Student: How does a binder cover a row of nonpolar side chains while also satisfying the backbone hydrogen-bonding groups beside them? That is the problem at this site on biphenyl 2,3-dioxygenase from Cyanophyceae.

The target sequence, possibly one domain of the protein: MPLLIAGLWLTGIGCAPAWAAPAVALSQQTPVEVAVELGTTSGELRFVPNQLTFEAGKRYKLRLSNNSPTKHYFTAKDFADAIWSQKVDAGNVEVKGAIHELELRPNTVADWVFVPVRSGKYTLRCTVPGHQAAGMTGEILIQ

The starting minibinder, 66 residues long: MRLKFDIRVRAKNGIVLRFNLFAEEEDGKLVFYNENGEPIAYAKSLEDFKEIVKEKGFEILELEEV

Predicted starting complex, target first:
Amino acid sequence: MPLLIAGLWLTGIGCAPAWAAPAVALSQQTPVEVAVELGTTSGELRFVPNQLTFEAGKRYKLRLSNNSPTKHYFTAKDFADAIWSQKVDAGNVEVKGAIHELELRPNTVADWVFVPVRSGKYTLRCTVPGHQAAGMTGEILIQ
Amino acid sequence: MRLKFDIRVRAKNGIVLRFNLFAEEEDGKLVFYNENGEPIAYAKSLEDFKEIVKEKGFEILELEEV
Repeated sequence: MPLLIAGLWLTGIGCAPAWAAPAVALSQQTPVEVAVELGTTSGELRFVPNQLTFEAGKRYKLRLSNNSPTKHYFTAKDFADAIWSQKVDAGNVEVKGAIHELELRPNTVADWVFVPVRSGKYTLRCTVPGHQAAGMTGEILIQ
Repeated sequence: MRLKFDIRVRAKNGIVLRFNLFAEEEDGKLVFYNENGEPIAYAKSLEDFKEIVKEKGFEILELEEV
């Protein structure tokens, strides 16, 4: 009788997905959700809230909403330079990477997904003519 | 040679986004990158790139080499 050579198949179960709770890749984290309103439904020229605080190294989804009667800008140039921007979702389209400025017309929503990198205080303003002068400003803190 | 563009686009819901893009020539074609350095389009020309952006659902409001 011929000797059958049984091939041993090692299913190479290499150990060890590393247990890495706080070291999970940032793009795989569930983002912390934060919201800001651009203007008020009654037409007040302000951000709500006008102070935003983010922790460096955490992944966020910032929901920007304009439920006011006029268009508004989310302009925060130094903040945009202090984050790693994954994407902005706007009406079933997305822009991957950094955004310098968003303009939201009434009844629109955008979601900005990012990881803050550089700690600091950054100015937020609405750049529609007259709105910043009327007090439509804010502060973004990355700590 | 790396080109830099400032672009402003309108999404279908009317939101306007402003950002920078970078382009490099490779083998007679253009590769466009975002500010993270990720490739986002492979185009025959700048005009071809404009059509690609339009096909993605954007209206180009401004596109300027800077």

Tutor: All structures and outcomes here are computed predictions, and none is a measurement. The binder's second strand pairs with the backbone of target H100, E101 and E103, while its side chains cover a nonpolar patch including target V88, A90, V95 and I99. Each mutant is compared with the parent sequence, the best design so far.

Student: The first mutant changes the binder's second strand: G to E at position 14, V to H at 16, L to M at 17 and R to H at 18.

Tutor: G14 grazes target E103 and R105, V16 and R18 make the backbone pairing, and L17 rests on target V88 and V95. The result is a large predicted loss, with no reliable placement of the binder. Strand pairing may be disturbed, but no single substitution can be blamed.

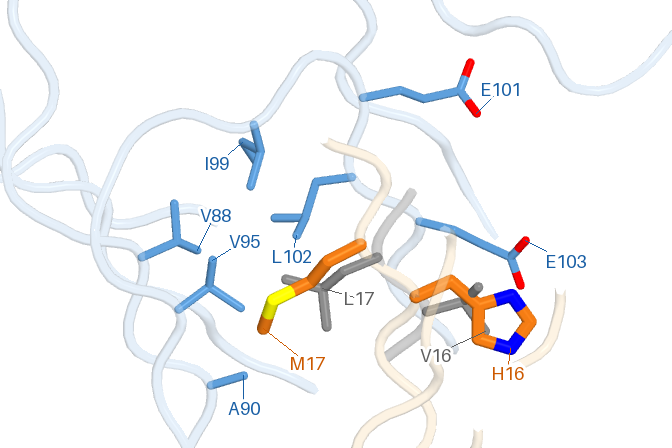
L to M at position 17 and V to H at 16 near target V88, V95 and E103, with old side chains gray, new ones orange and target residues blue. These views use one predicted model apiece and draw its polar contacts as dashes; the text counts only contacts that most of the models share.

Student: What about F to W at position 19, where the ring lies against target V95 and I99?

Tutor: Predicted binding is essentially unchanged, so F19 stays. W19 touches the same pair, and binder L17 picks up target L102. The larger ring apparently offers no net advantage.

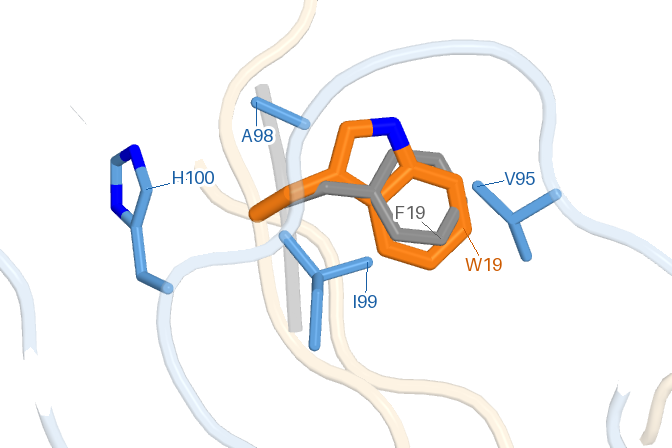
F to W at position 19, beside target V95 and I99.

Student: And I to V at position 15? This second-strand residue contacts target A90, L104, T108 and A110.

Tutor: That is a predicted gain, and V15 enters the parent sequence. It keeps those partners except T108. Binder N13 now meets target A90 and hydrogen-bonds to the backbone of target V109, while binder L17 reaches target L102. A smaller side chain may let the neighboring loop settle closer.

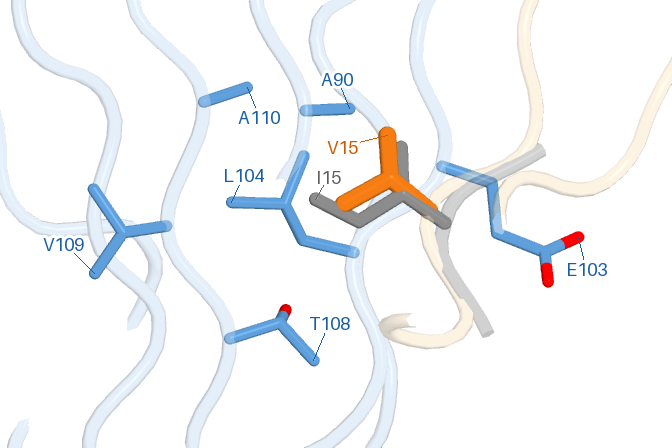
I to V at position 15, among target A90, L104, T108 and A110.

Student: With V15 in place, what does F to W at position 19 do against target V95 and I99?

Tutor: It scores below the parent sequence and is dropped. W19 retains both contacts, but binder L17 loses target V95. Tryptophan helps in neither background, and here its bulk may displace a neighbor.

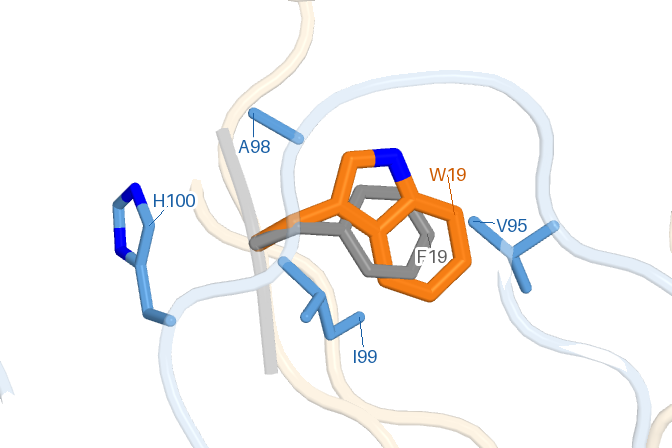
F to W at position 19, with target V95, A98, I99 and H100.

Student: Next come R to H at position 8, A to L at 11, E to I at 35 and F to H at 58.

Tutor: R8 and A11, on the first strand, only brush the target. In the loops, E35 touches target A98 and hydrogen-bonds to target H100, and F58 covers target V93 and V95. Predicted binding is greatly reduced, and the binder's position becomes uncertain. Removing a hydrogen-bonding side chain and making a nonpolar contact more polar could both contribute.

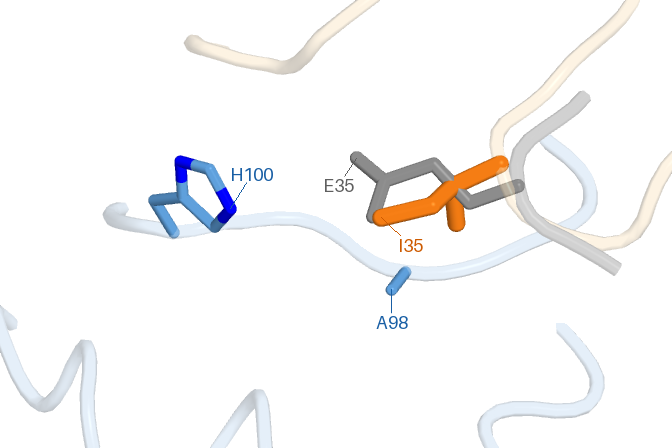
E to I at position 35, near target A98 and H100.

Student: What of N to S at position 36? This loop residue sits against target W84 and hydrogen-bonds to the backbone of target S85.

Tutor: A predicted loss follows, so N36 remains. S36 merely grazes target G97. Serine is polar too, but probably too short to reach the asparagine's partners.

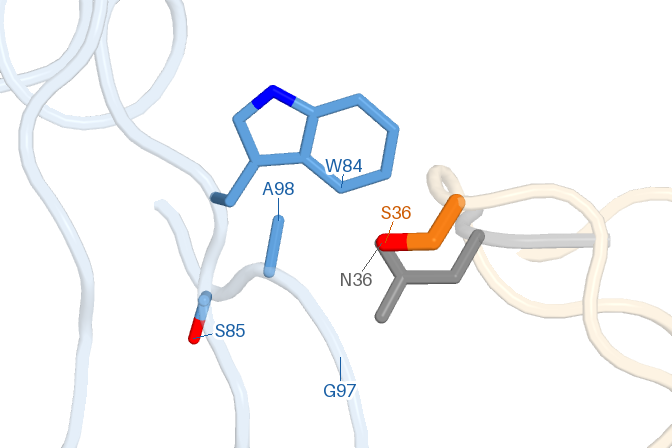
N to S at position 36, with target W84, S85 and G97.

Student: How about R to E at position 18, K to F at 56, G to R at 57 and F to R at 58?

Tutor: R18 pairs with the backbone of target H100 and E101, K56 and G57 skim target V93, and F58 covers target V93 and V95. The mutant scores far below the parent sequence, with no dependable binding arrangement. Plausibly E18 repels target E101 and R58 brings charge onto the valines, though these effects are not separated.

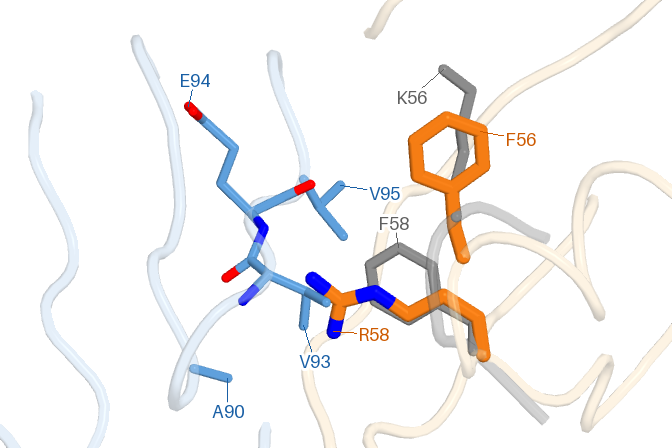
K to F at position 56 and F to R at 58, overlaid on the parent's pose near target V93 and V95.

Student: What happens with E to H at position 35, given the glutamate's contacts with target A98 and H100?

Tutor: Predicted binding is reduced, and E35 stays. H35 keeps target A98 but loses both packing and hydrogen bonding with target H100, and binder L17 loses target V88. The flexible carboxylate seems the better partner for that histidine.

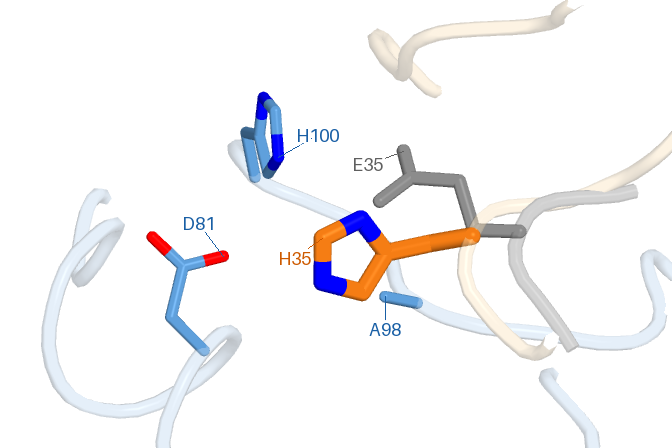
E to H at position 35, near target D81, A98 and H100.

Student: Then R to Y at position 10, N to H at 13, L to I at 17 and E to K at 38?

Tutor: R10 lies near the like charge of target R105, and N13 touches target A90 and G91 and bonds to the V109 backbone. L17 contacts target V88, V95 and L102, while E38 skims target K96. The predicted loss is large, and no convincing complex emerges. Losing the N13 hydrogen bond is one possible cause, but the group says little about each member.

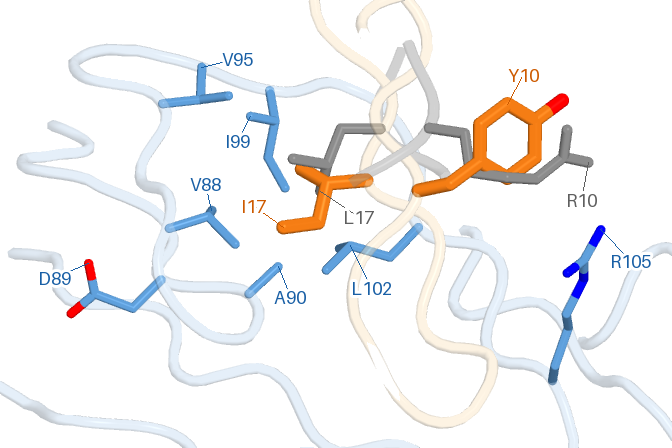
L to I at position 17 and R to Y at 10, overlaid on the parent's pose near target V88, V95, L102 and R105.

Student: And L to I at position 17 alone, facing target V88, V95 and L102?

Tutor: Predicted binding is greatly improved, and I17 joins the parent sequence. It keeps those partners and adds target I99, while binder N36 gains target G97. Branching nearer the backbone suits a strand and probably fits this patch more closely. The previous combination hid a favorable substitution.

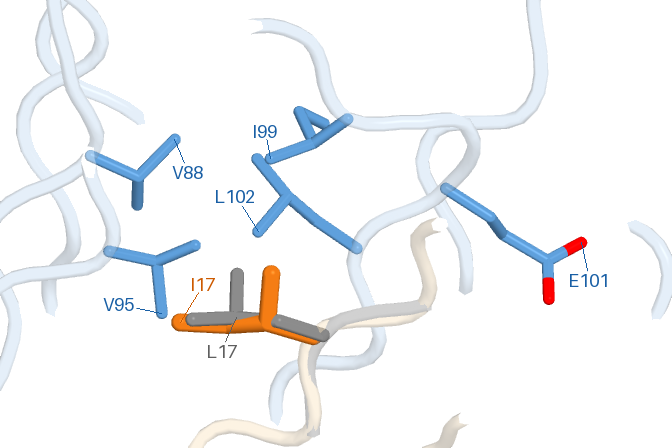
L to I at position 17, among target V88, V95, I99 and L102.

Student: What about N to W at position 13, V to Y at 15, N to E at 34 and F to R at 58?

Tutor: N13 and N34 hydrogen-bond to the target backbone at V109 and K96, respectively. V15 fits against target A90, L104 and A110, and F58 against target V93 and V95. This scores far below the parent sequence and cannot be placed reliably. Large rings may crowd the area around target A90, although the new charges could also matter.

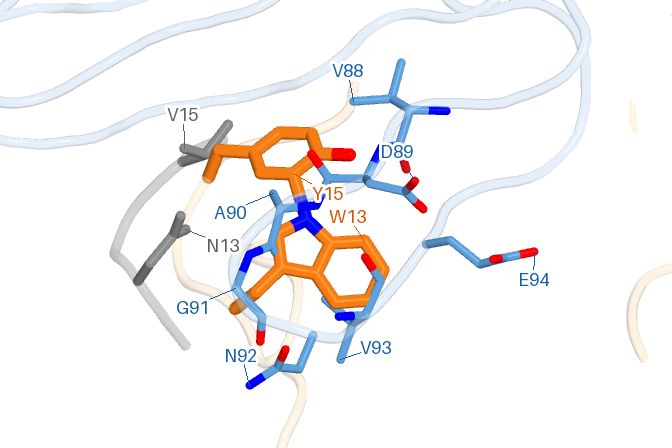
V to Y at position 15 and N to W at 13, overlaid on the parent's pose near target A90, G91 and V93.

Student: Consider V to L at position 9, F to R at 19, N to I at 20 and F to L at 58.

Tutor: V9 hardly reaches target V95, F19 lies on target V95 and I99, N20 on target H100, and F58 on target V93 and V95. The mutant scores above the parent sequence, and all four substitutions carry forward. L9 has no stable target contact, while I20 and L58 keep their predecessors' partners. R19 preserves the packing and adds a hydrogen bond to the backbone of target K96. That bond may help, but this mutant alone cannot assign credit.

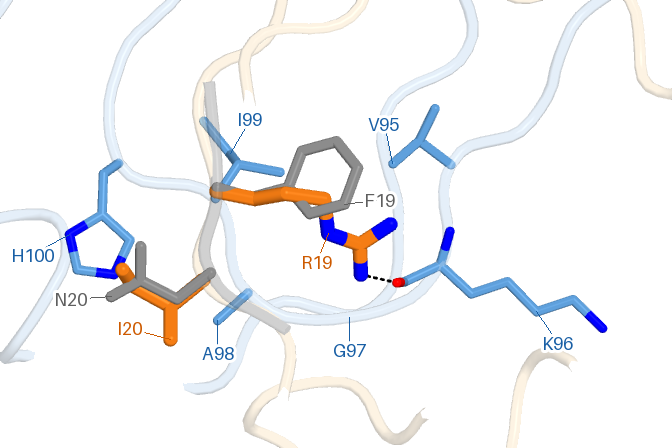
F to R at position 19 and N to I at 20, beside target V95, K96, I99 and H100.

Student: What does the reversal, R to F at position 19, do where arginine meets target V95, I99 and K96?

Tutor: It brings a large predicted loss, so R19 stays. F19 keeps the nonpolar contacts but cannot make the hydrogen bond. Binder K12 gains target N92, but binder A11 and N13 lose their packing around target A90. Arginine matters in this background, probably because its hydrocarbon stem covers the patch while its tip bonds to the backbone.

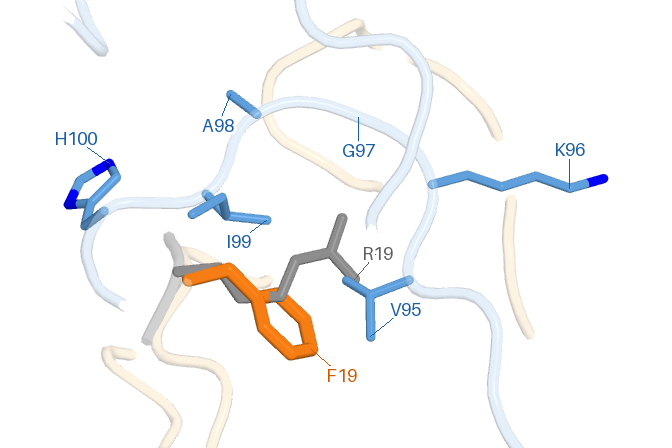
R to F at position 19, beside target V95, K96 and I99.

Student: How do R to I at position 10, I to V at 17, R to K at 19 and E to M at 38 fare?

Tutor: R10 is near target R105, I17 and R19 cover the nonpolar patch, and E38 brushes target K96 and G97. Predicted binding is sharply reduced. I10 and M38 make little contact, and K19 still packs and bonds to the backbone of target K96, adding A98. However, V17 misses target V88, and binder N34 loses its bond to target K96. An underfilled patch may contribute, and removing the like-charge pair does not rescue the combination.

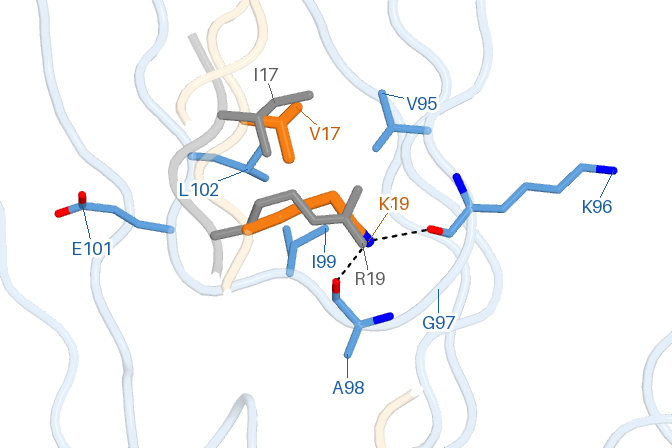
R to K at position 19 and I to V at 17, near target V95, K96, I99 and L102.

Student: And G to N at position 14, V to K at 16, R to K at 18 and N to Y at 36?

Tutor: G14 has only glancing contacts, V16 and R18 pair with the target strand, and N36 bonds to the backbone of target S85 and A98. There is a large predicted loss, with no trustworthy docking. Backbone pairing needs no particular side chain, but replacing valine may weaken the strand, and tyrosine may not fit where asparagine does.

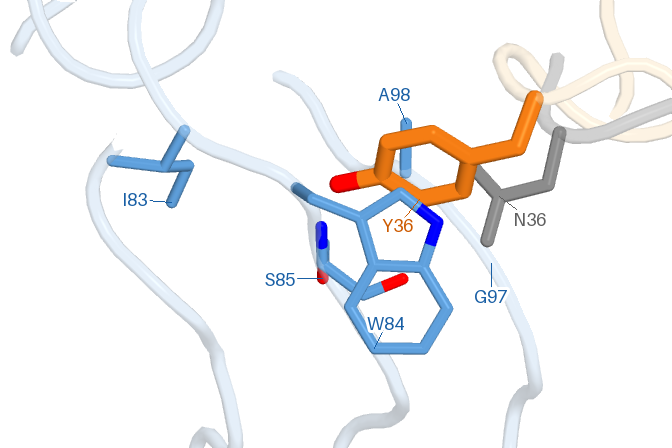
N to Y at position 36, overlaid on the parent's pose near target W84, S85 and A98.

Student: What about I to K at position 17, amid target V88, V95, I99 and L102?

Tutor: The mutant scores far below the parent sequence, and the binder has no well-defined position. The likely cost is burying a charge among nonpolar side chains that cannot compensate for its lost water.

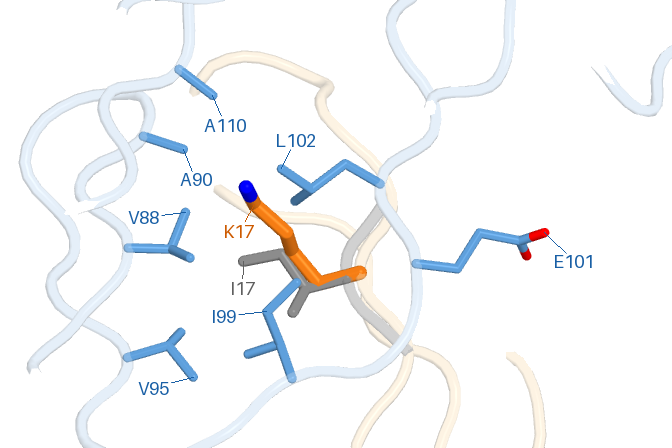
I to K at position 17, overlaid on the parent's pose among target V88, V95, I99 and L102.

Student: And N to D at position 34? The amide bonds to the backbone of target K96 and touches target G97.

Tutor: Predicted binding is reduced, so N34 is retained. D34 contacts target G97 and A98, bonding to the A98 backbone instead. Binder R19 also gains a bond there, but binder N36 loses its bond to target S85, and binder E35 approaches the like charge of target D81. Exchanging a hydrogen-bond donor for a negative charge seems to rearrange the loop's contacts.

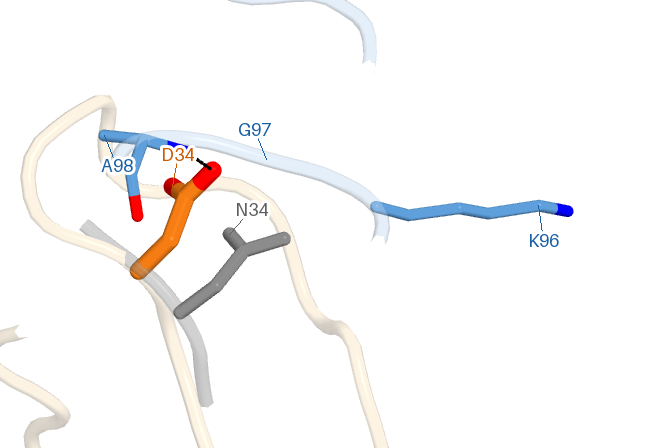
N to D at position 34, beside target K96, G97 and A98.

Student: What follows from V to T at position 15, I to L at 17, R to F at 19 and N to K at 36?

Tutor: V15, I17 and R19 span the nonpolar patch, while N36 bonds to target S85 and A98. The predicted loss is large. L17 keeps the same partners, but T15 loses target A110, F19 lacks the bond to target K96, and K36 bonds to the backbone of target I83 instead. Binder N34 and E35 also lose contacts. L17 and F19 each rank lower in single comparisons, so both probably contribute.

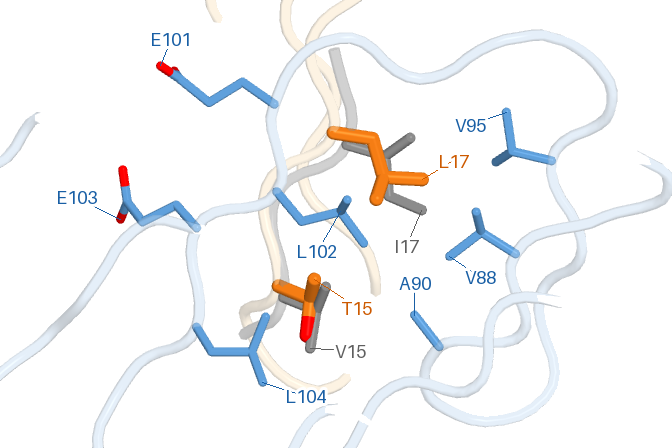
I to L at position 17 and V to T at 15, near target V88, A90, V95 and L104.

Student: Which design is best overall?

Tutor: It is the parent sequence carrying L9, V15, I17, R19, I20 and L58. It scores far above the start, and its interface is predicted with confidence.

Its sequence: MRLKFDIRLRAKNGVVIRRILFAEEEDGKLVFYNENGEPIAYAKSLEDFKEIVKEKGLEILELEEV

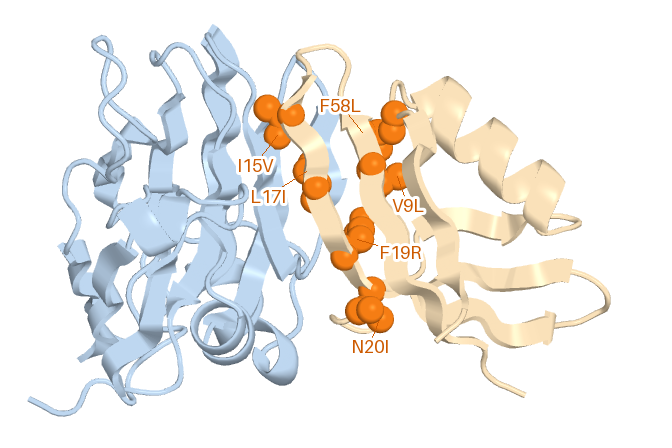
The whole final complex, with the target pale blue, the binder pale orange and side chains that differ from the start as orange spheres.

Student: So what does this target want from a binder?

Tutor: The predictions favor a strand that pairs with target H100, E101 and E103 through binder positions 16 and 18. Along it, they favor compact valine at 15, isoleucine at 17 in the middle of the nonpolar patch, and arginine at 19, which combines packing with a bond to the backbone of target K96. Binder I20 covers target H100 and binder L58 covers target V93 and V95, though their separate benefits are unknown.

In the binder's loops, the predictions favor N34 and N36 for bonding to the target backbone and E35 for target H100, with N13 adding a modelled bond to target V109. They argue against lysine at 17, aromatic rings in place of R19, aspartate at 34, histidine at 35 and serine at 36. Bulk at 13 and 15 and charge at 58 also look risky, but that evidence comes only from combined substitutions.